A nanobody against a Colpodellida maltose/galactoside acetyltransferase domain-containing protein

We began with a nanobody that sat across a helix and several loops of its target, a maltose/galactoside acetyltransferase domain-containing protein from Colpodellida. All structures and rankings here were computed predictions of binding, not measurements.

Target sequence: MDLIREKDGASRRRRFENEEFRKMVSGELYRVDELLNSGLREAKIICEAYNNRRAADVSAAANMPLLRMLFGAVGEGSFIEPPLRVDYGFNTELGRDVYMNYDTVILDVAPVKIGSFVKFGPGVHIYTAGHPLDPQQRKDKLEYGQPITIEDNVWVGGRVCVMPGVTIGRNSVIGAGSVVTKSIPPDCVAVGVPCKVVRKLPTTDGQDQNGNGQDEVKGA

Starting nanobody: QVQLQESGGGLVQAGGSLRLSCAASGRVEDLGNVGWYRQAPGKERELVATIFKNGWTYYADSVRGRFTIARDNAKNTVYLQMNSLNPEDTAVYYCNARELIPGYGDLPDYWGQGTQVTVSS

Co-folded model of the target and the binder:
């Protein structure tokens, strides 16, 4: 902690923006070099400080300075139950009033954007990272990233894995234990392995339902 | 099989603009990341810009603020708007697309044949 001067993750990120970093966030194959590895260690140090505080010292006010040091942005009212683990932290941005329950893991080699009013159940895993399917490229220690977006007011159930390149549309609900391999449209309930839409939700304010065939599930 | 065709290259004076198009055809069901690359004489091919399946973008520092990448899903086409061109932008421009395997993302690449951009001083 004493060697980390920056008060926010966006400022911290600038120290790591070399050639391999550019490949990492641009969708090219990359390798973790010494600089990127030091970024991983720095996130571990911040997460250790976050996760090892005494229960009496855990509060929204006490948590926020560490979360802002870790993440690229964190909106007001957001709260994350420890323990939390991330790869870099500074490639992740959170909106306002985000709640994450215990054991969240965010592998943010590529950008992760989490909107406002998002809720995570315990043990949610966000995976932007992957390794090549080609065996030789894996032996060569190549990796890739694909950005993930979780839009406003999404509820991600416990023990959900969100896979690289996925967008979960606003207001949607992801059932506990799901593996989200494809993007999910807004205003839906999706469940399963692989995760699939099983229901549409009523749309939010501002949608006229009159005369458009009624959006309720008939026969259910 | 996906096929990519670049168009919109040509000769332009410094300070000018061009818009490149990368049109995808064939079985274009789920075109994933699309990148524009360029190769100047005697240089290695370099990434210029990426548009990811979910709309995120990336730009090389040498073109940031001057170039804009955009996707039109209705036309299965990705555009590269190039403004404030200078002679160092002279190159053959290639588009590259990768299909996504849901959950794992490491796909066969498809490349266009390239389009020449020449910027005169």
């Amino acid at each position: 902690m004493d060697l980390i001067r920056e008060k926010d993750g966006a400022s911290r990120r600038r120290r790591f923006e070399n050639e391999e970093f550019r490949k990492m966030v641009s969708g090219e194959l990359y390798r973790v070099d010494e600089l990127l590895n030091s970024g991983l260690r720095e996130a571990k140090i911040i997460c250790e400080a976050y996760n090892n505080r005494r229960a009496a010292d855990v509060s929204a006010a006490a948590n926020m300075p560490l979360l802002r040091m870790l993440f690229g942005a964190v909106g007001e009212g957001s709260f994350i139950e420890p323990p939390l683990r991330v790869d870099y932290g500074f490639n992740t941005e959170l909106g306002r009033d985000v709640y994450m329950n215990y054991d969240t893991v965010i592998l943010d080699v590529a950008p992760v954007k989490i909107g406002s009013f998002v809720k995570f159940g315990p043990g949610v895993h966000i995976y932007t990272a992957g390794h090549p399917l080609d065996p030789q490229q894996r032996k060569d220690k190549l990796e890739y990233g694909q950005p993930i977006t979780i839009e406003d007011n999404v509820w991600v159930g416990g023990r959900v894995c969100v896979m690289p390149g996925v967008t979960i549309g606003r207001n949607s609900v992801i059932g506990a234990g799901s593996v989200v391999t494809k993007s999910i449209p807004p205003d839906c309930v999706a469940v399963g392995v692989p995760c699939k839409v099983v229901r549409k939700l009523p749309t939010t304010d501002g949608q006229d339902q009159n005369g458009n065939g009624q959006d309720e599930v008939k026969g259910a | 099989q996906v096929q990519l065709q670049e168009s919109g290259g040509g000769l332009v004076q410094a300070g000018g603009s061009l818009r490149l198009s990368c049109a995808a055809s064939g079985r274009v069901e789920d075109l994933g990341n699309v990148g524009w690359y360029r190769q100047a004489p005697g240089k290695e091919r370099e990434l210029v810009a990426t548009i990811f399946k979910n709309g995120w973008t990336y730009y090389a520092d040498s073109v940031r603020g001057r170039f804009t990448i955009a996707r039109d899903n209705a036309k299965n086409t990705v555009y590269l708007q190039m403004n404030s061109l200078n002679p160092e932008d002279t190159a053959v421009y290639y588009c590259n697309a990768r299909e996504l395997i849901p959950g794992y993302g490491d796909l066969p690449d498809y490349w266009g044949q390239g389009t020449q951009v020449t910027v005169s001083s």

Numbering ran sequentially along each chain, without an antibody scheme. The binder's CDR2 laid Phe52, Trp56 and Tyr58 over a target patch around Ser26, Pro111 and Pro147, while Asn33 in CDR1 hydrogen-bonded to target Gln146. CDR3 reached target Leu133, Tyr144, Thr181 and Lys182. Each trial made replacements in the parent sequence, meaning the best design up to that point.

1. The replacements p.Asn33Arg/p.Thr50Asp/p.Gly105Glu ranked far lower than the starting design. Asn33 had hydrogen-bonded to target Gln146 and Thr50 to the backbone of target Ser26, while Gly105 had grazed target Tyr144. The variant could not be placed reliably. Three new charges may have been hard to accommodate, but none could be singled out.

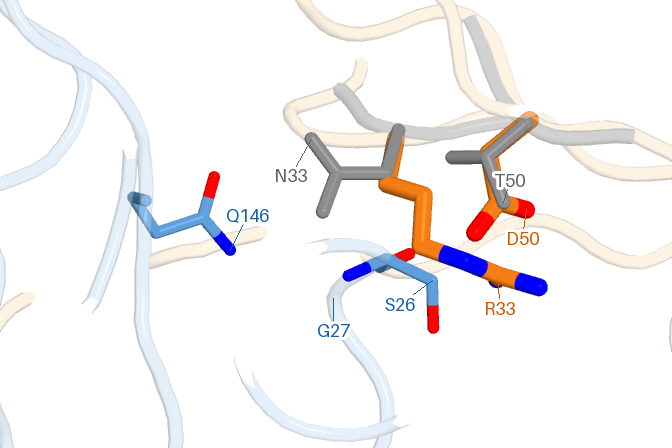
Replacements p.Asn33Arg/p.Thr50Asp overlaid on the parent pose, with old side chains gray, new ones orange, and target Ser26, Gly27 and Gln146 blue. In every panel, a dashed line is a polar contact in that particular model; some don't hold up in repeat predictions, and the text doesn't count them.

2. With p.Asn54Ile/p.Leu100Tyr, the design ranked far lower. Asn54 in CDR2 had hydrogen-bonded to the backbone of target Pro147, which isoleucine's side chain cannot do, and Leu100 in CDR3 had brushed target Gln146. Without a dependable pose, the cause stayed uncertain.

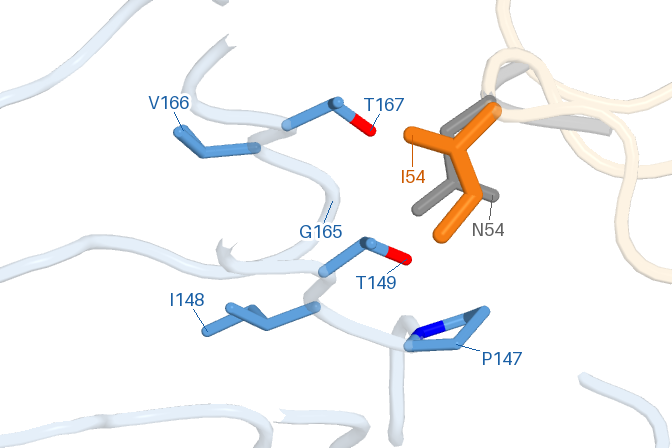
Replacement p.Asn54Ile overlaid on the parent pose, near target Pro147, Thr149 and Gly165.

3. In CDR1, p.Gly32Ala/p.Asn33Gln ranked higher and became the parent sequence. Gln33 kept the hydrogen bond to target Gln146 and added one to the backbone of Ser26, plausibly through its longer reach. Ala32 lightly touched target Gln146, where glycine had made no steady contact. Nearby, binder Asn54 switched its hydrogen bond from target Pro147 to Thr149.

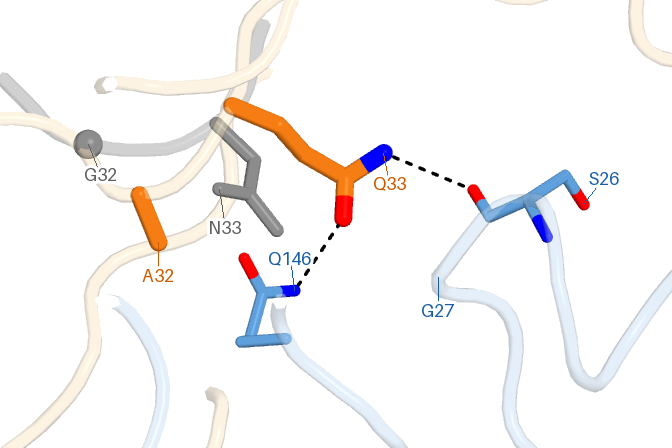
Replacements p.Gly32Ala/p.Asn33Gln with target Ser26, Gly27 and Gln146.

4. The single replacement p.Phe52His ranked far lower. Phenylalanine had rested against target Ser26, Gly27, Gln146 and Pro147, and the variant gave no trustworthy pose. The smaller, more polar ring probably filled this patch less well.

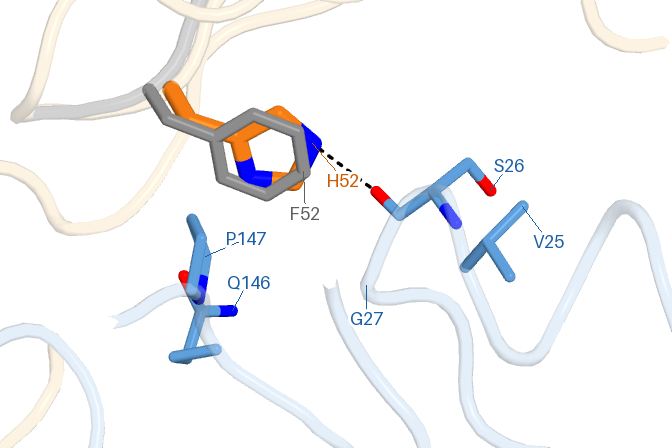
Replacement p.Phe52His beside target Ser26, Gly27, Gln146 and Pro147.

5. In CDR3, p.Leu100Val/p.Tyr104Thr ranked lower. Leu100 had packed against target Tyr144 and Pro164, whereas the shorter valine made no lasting contact. Thr104 formed a backbone hydrogen bond to target Tyr144, which Tyr104 had only skimmed, but this apparently did not compensate.

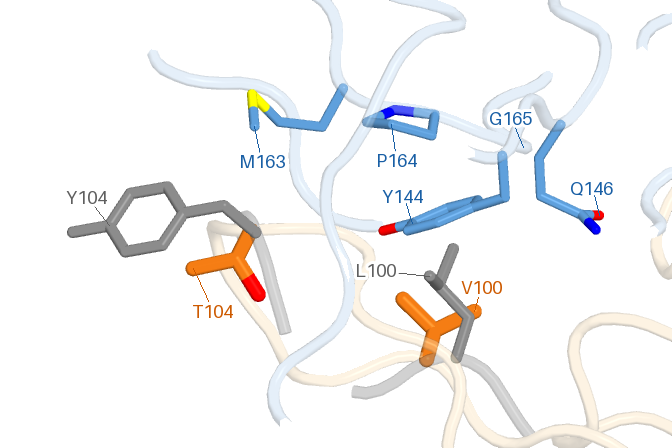
Replacements p.Leu100Val/p.Tyr104Thr with target Tyr144, Gln146 and Pro164.

6. Next, p.Thr50Ser in CDR2 ranked lower. Both side chains only grazed target Ser26, and binder Leu47 gained packing against target Glu28, so the contacts did not explain the drop.

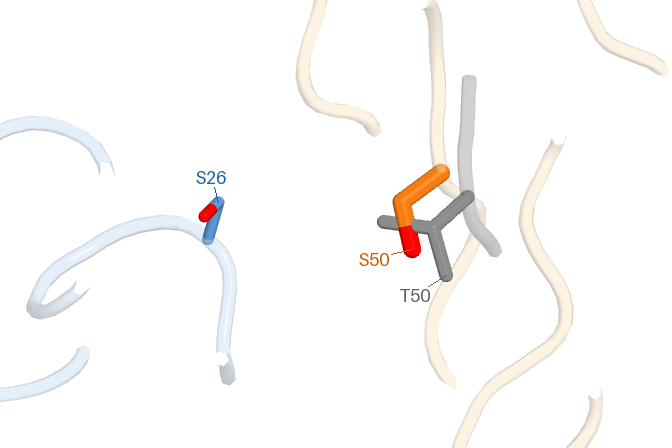
Replacement p.Thr50Ser beside target Ser26.

7. The CDR3 replacement p.Asp106Tyr ranked higher and was carried forward. Aspartate had rested on target Leu133. Tyrosine instead lay against target Gly27, Leu29, Tyr144 and Gln146, hydrogen-bonding to Gln146 and the Gly27 backbone. A broad ring with a polar tip seemed suited to bridging these two loops, although binder Leu107 lost its packing.

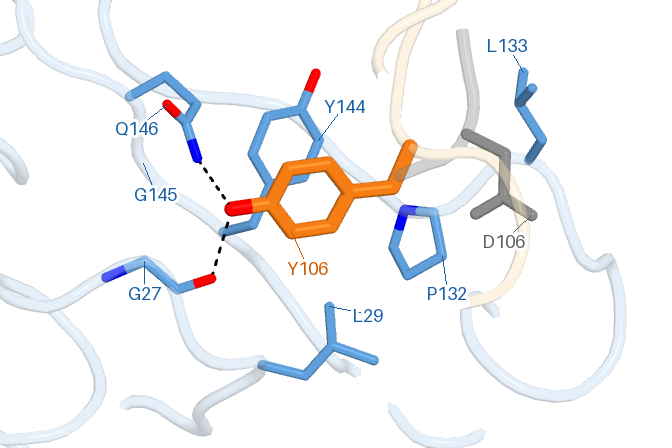
Replacement p.Asp106Tyr among target Gly27, Leu29, Leu133, Tyr144 and Gln146.

8. The pair p.Gln33Asn/p.Leu100Lys ranked lower than this new parent sequence. Shortening Gln33 removed its hydrogen bonds to target Ser26 and Gln146. Lys100 bonded to the backbone of target Pro164 but gave up leucine's packing against target Tyr144, Gln146 and Pro164. Either loss could have mattered.

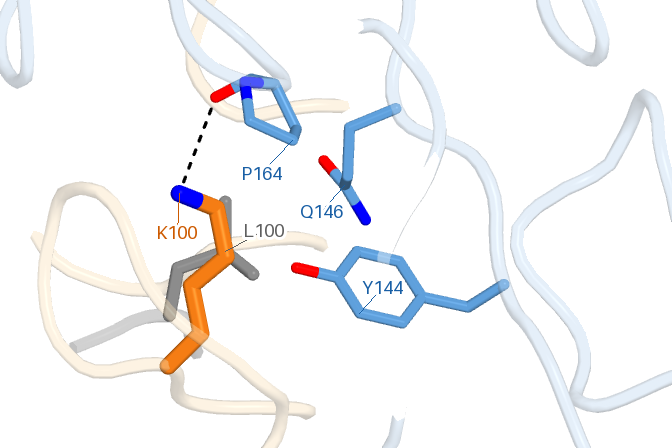
Replacement p.Leu100Lys with target Tyr144, Gln146 and Pro164.

9. Combining p.Ala32Val/p.Phe52His gave a lower rank. Val32 pressed more closely on target Gln146 than alanine had. His52 hydrogen-bonded to that glutamine and still met target Pro147, but lacked phenylalanine's packing against Ser26 and Gly27. Histidine could therefore be seated in this background, though it covered less of the patch.

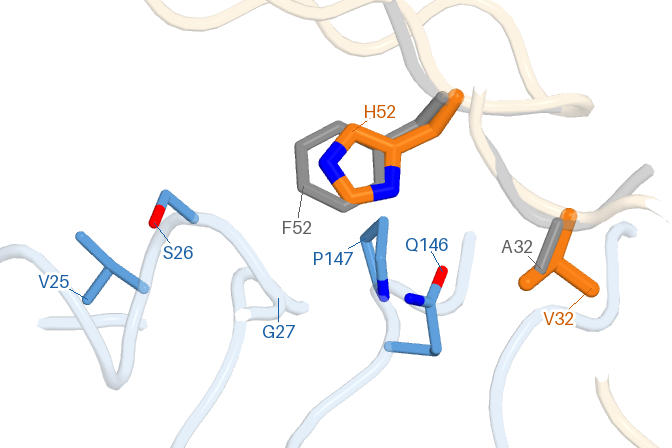
Replacements p.Ala32Val/p.Phe52His with target Ser26, Gly27, Gln146 and Pro147.

10. The variant p.Arg98Lys/p.Gly105Asn ranked lower. Arg98 in CDR3 had lain against target Gly27 and Glu28, whereas lysine made only glancing contacts. Asn105 went well beyond glycine's light touch, hydrogen-bonding to target Tyr144 and the His131 backbone, but binder Tyr106 lost its packing against target Leu29. The losses may have outweighed the new bonds.

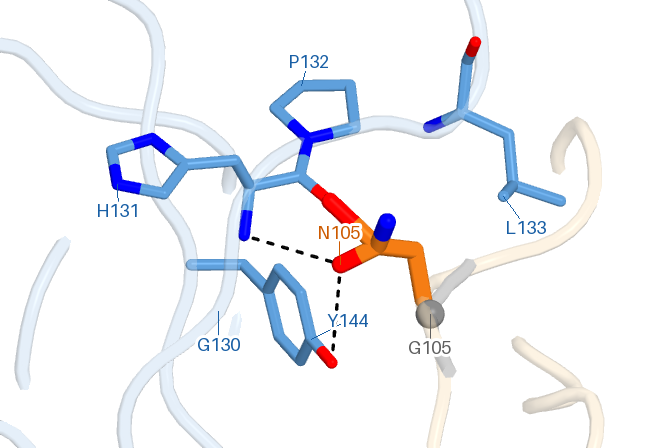
Replacement p.Gly105Asn near target His131, Pro132, Leu133 and Tyr144.

11. With p.Asn54Phe/p.Ile101Pro, the rank fell far lower. Phe54 traded a hydrogen bond to target Thr149 for packing against Thr167 and Ser183. Pro101 lost isoleucine's contact with target Leu133, and binder Pro102 came off target Thr181 and Lys182. Consecutive prolines may have reshaped CDR3.

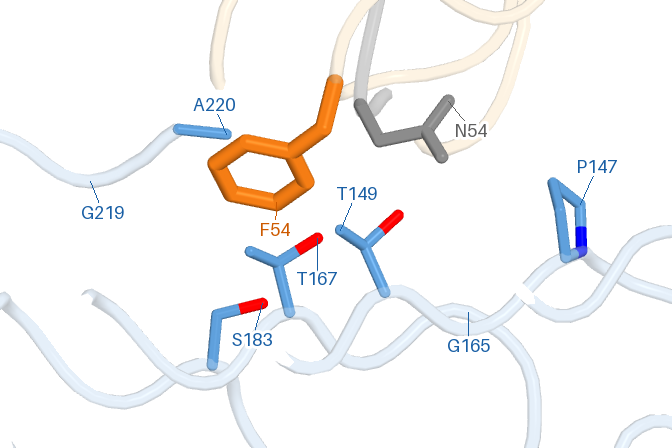
Replacement p.Asn54Phe near target Pro147, Thr149, Thr167 and Ser183.

12. The replacements p.Phe52Asp/p.Leu100Asp ranked far lower. Both original side chains had packed around target Gln146, with Phe52 also covering target Pro147 and Leu100 covering target Tyr144. No credible pose emerged, and short, charged side chains were probably poor substitutes for these nonpolar surfaces.

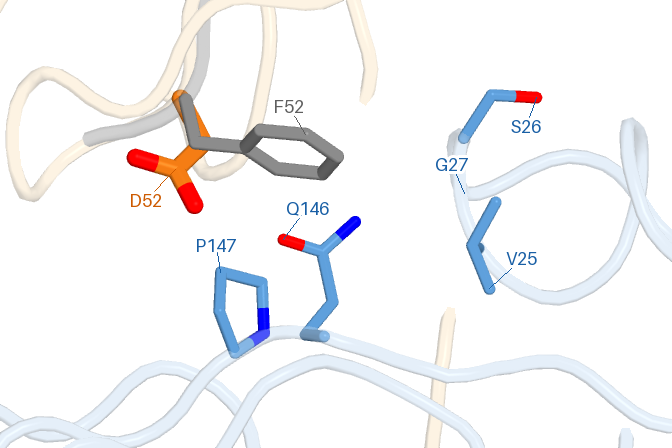
Replacement p.Phe52Asp overlaid on the parent pose, beside target Ser26, Gln146 and Pro147.

13. A trial of p.Phe52Lys/p.Tyr58Arg/p.Pro102His ranked far lower. Besides altering Phe52, it removed Tyr58, which had lain along the target helix at Arg22, Val25 and Ser26, and Pro102, which had met target Thr181 and Lys182. The variant had no reliable placement. Lost aromatic packing and added positive charge near target Arg22 were both possible causes.

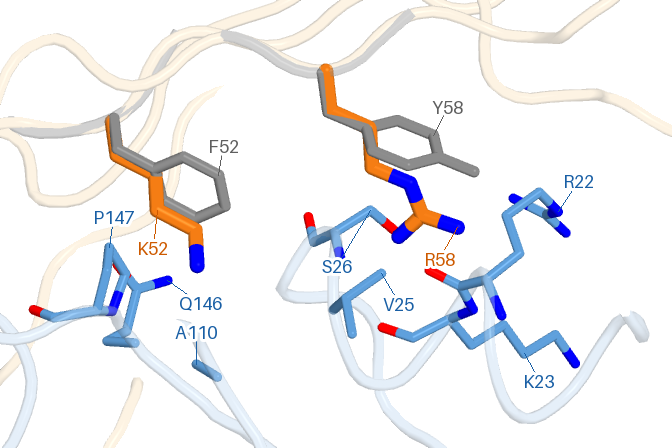
Replacements p.Phe52Lys/p.Tyr58Arg overlaid on the parent pose, near target Arg22, Val25, Ser26 and Pro147.

14. The combination p.Val28Ile/p.Asn54Gln/p.Trp56Phe ranked higher and was kept. Gln54 exchanged asparagine's bond to target Thr149 for hydrogen bonds to the backbones of Pro147 and Gly165, perhaps helped by its extra length. Phe56 retained tryptophan's packing against target Pro111 and Pro147, though not Lys113. Binder position 28 made no steady contact before or after. The gain could not be assigned to any one replacement.

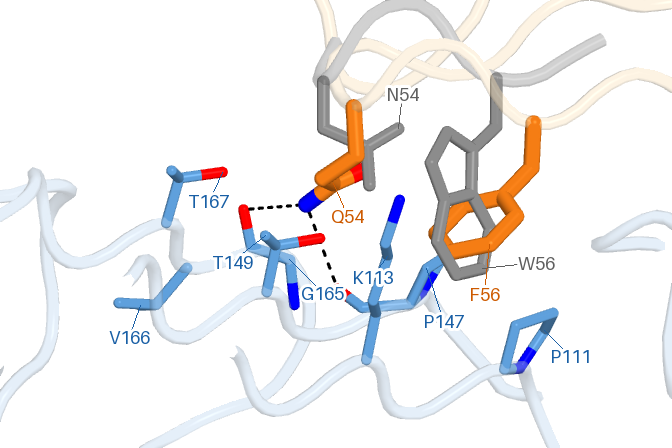
Replacements p.Asn54Gln/p.Trp56Phe with target Pro111, Lys113, Pro147, Thr149 and Gly165.

15. On its own, p.Arg98Val ranked far lower. Arginine had only brushed target Ser26, Gly27 and Glu28, and valine made no stable contact. Binder Tyr106, however, lost its hydrogen bonds to target Gly27 and Gln146, suggesting that Arg98 had helped hold it in position.

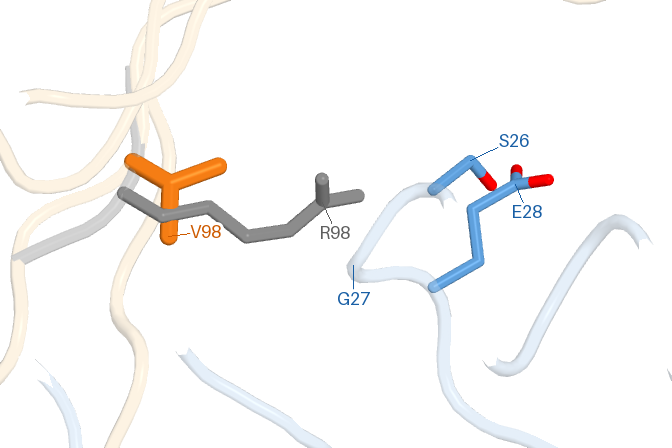
Replacement p.Arg98Val near target Ser26, Gly27 and Glu28.

The best design came from trial 14 and carried p.Val28Ile/p.Gly32Ala/p.Asn33Gln/p.Asn54Gln/p.Trp56Phe/p.Asp106Tyr. It ranked far higher than the start, and its interface was predicted with confidence.

Final nanobody: QVQLQESGGGLVQAGGSLRLSCAASGRIEDLAQVGWYRQAPGKERELVATIFKQGFTYYADSVRGRFTIARDNAKNTVYLQMNSLNPEDTAVYYCNARELIPGYGYLPDYWGQGTQVTVSS

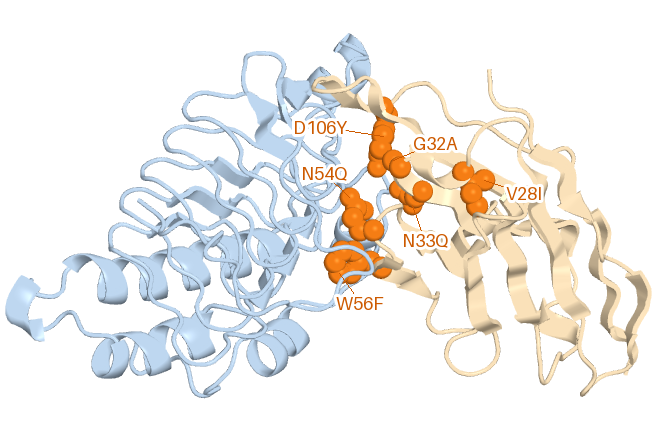
The whole final complex, with the target pale blue, the binder pale orange, and side chains that differ from the start as orange spheres.

What, then, did this target want? The predictions favored a binder that spanned target Ser26 to Leu29 and Tyr144 to Pro147 with aromatic packing and neutral hydrogen bonds. On the binder, that meant phenylalanine at 52 and tyrosine at 106, with glutamines at 33 and 54 reaching the target backbone, although each glutamine arrived alongside other replacements. Around them, binder Phe56 covered target prolines, Tyr58 lay on the helix, Leu100 met target Tyr144, Pro102 met target Thr181 and Lys182, and framework Tyr37 hydrogen-bonded to target Glu28.

The predictions also favored keeping binder Thr50 and Arg98, despite their light contacts. They disfavored designs with polar or charged residues at binder position 52, hydrophobic ones at 54, or shorter or charged ones at 100, though most of that evidence came from combined replacements. Extra hydrogen bonds did not guarantee a higher rank when established packing was lost.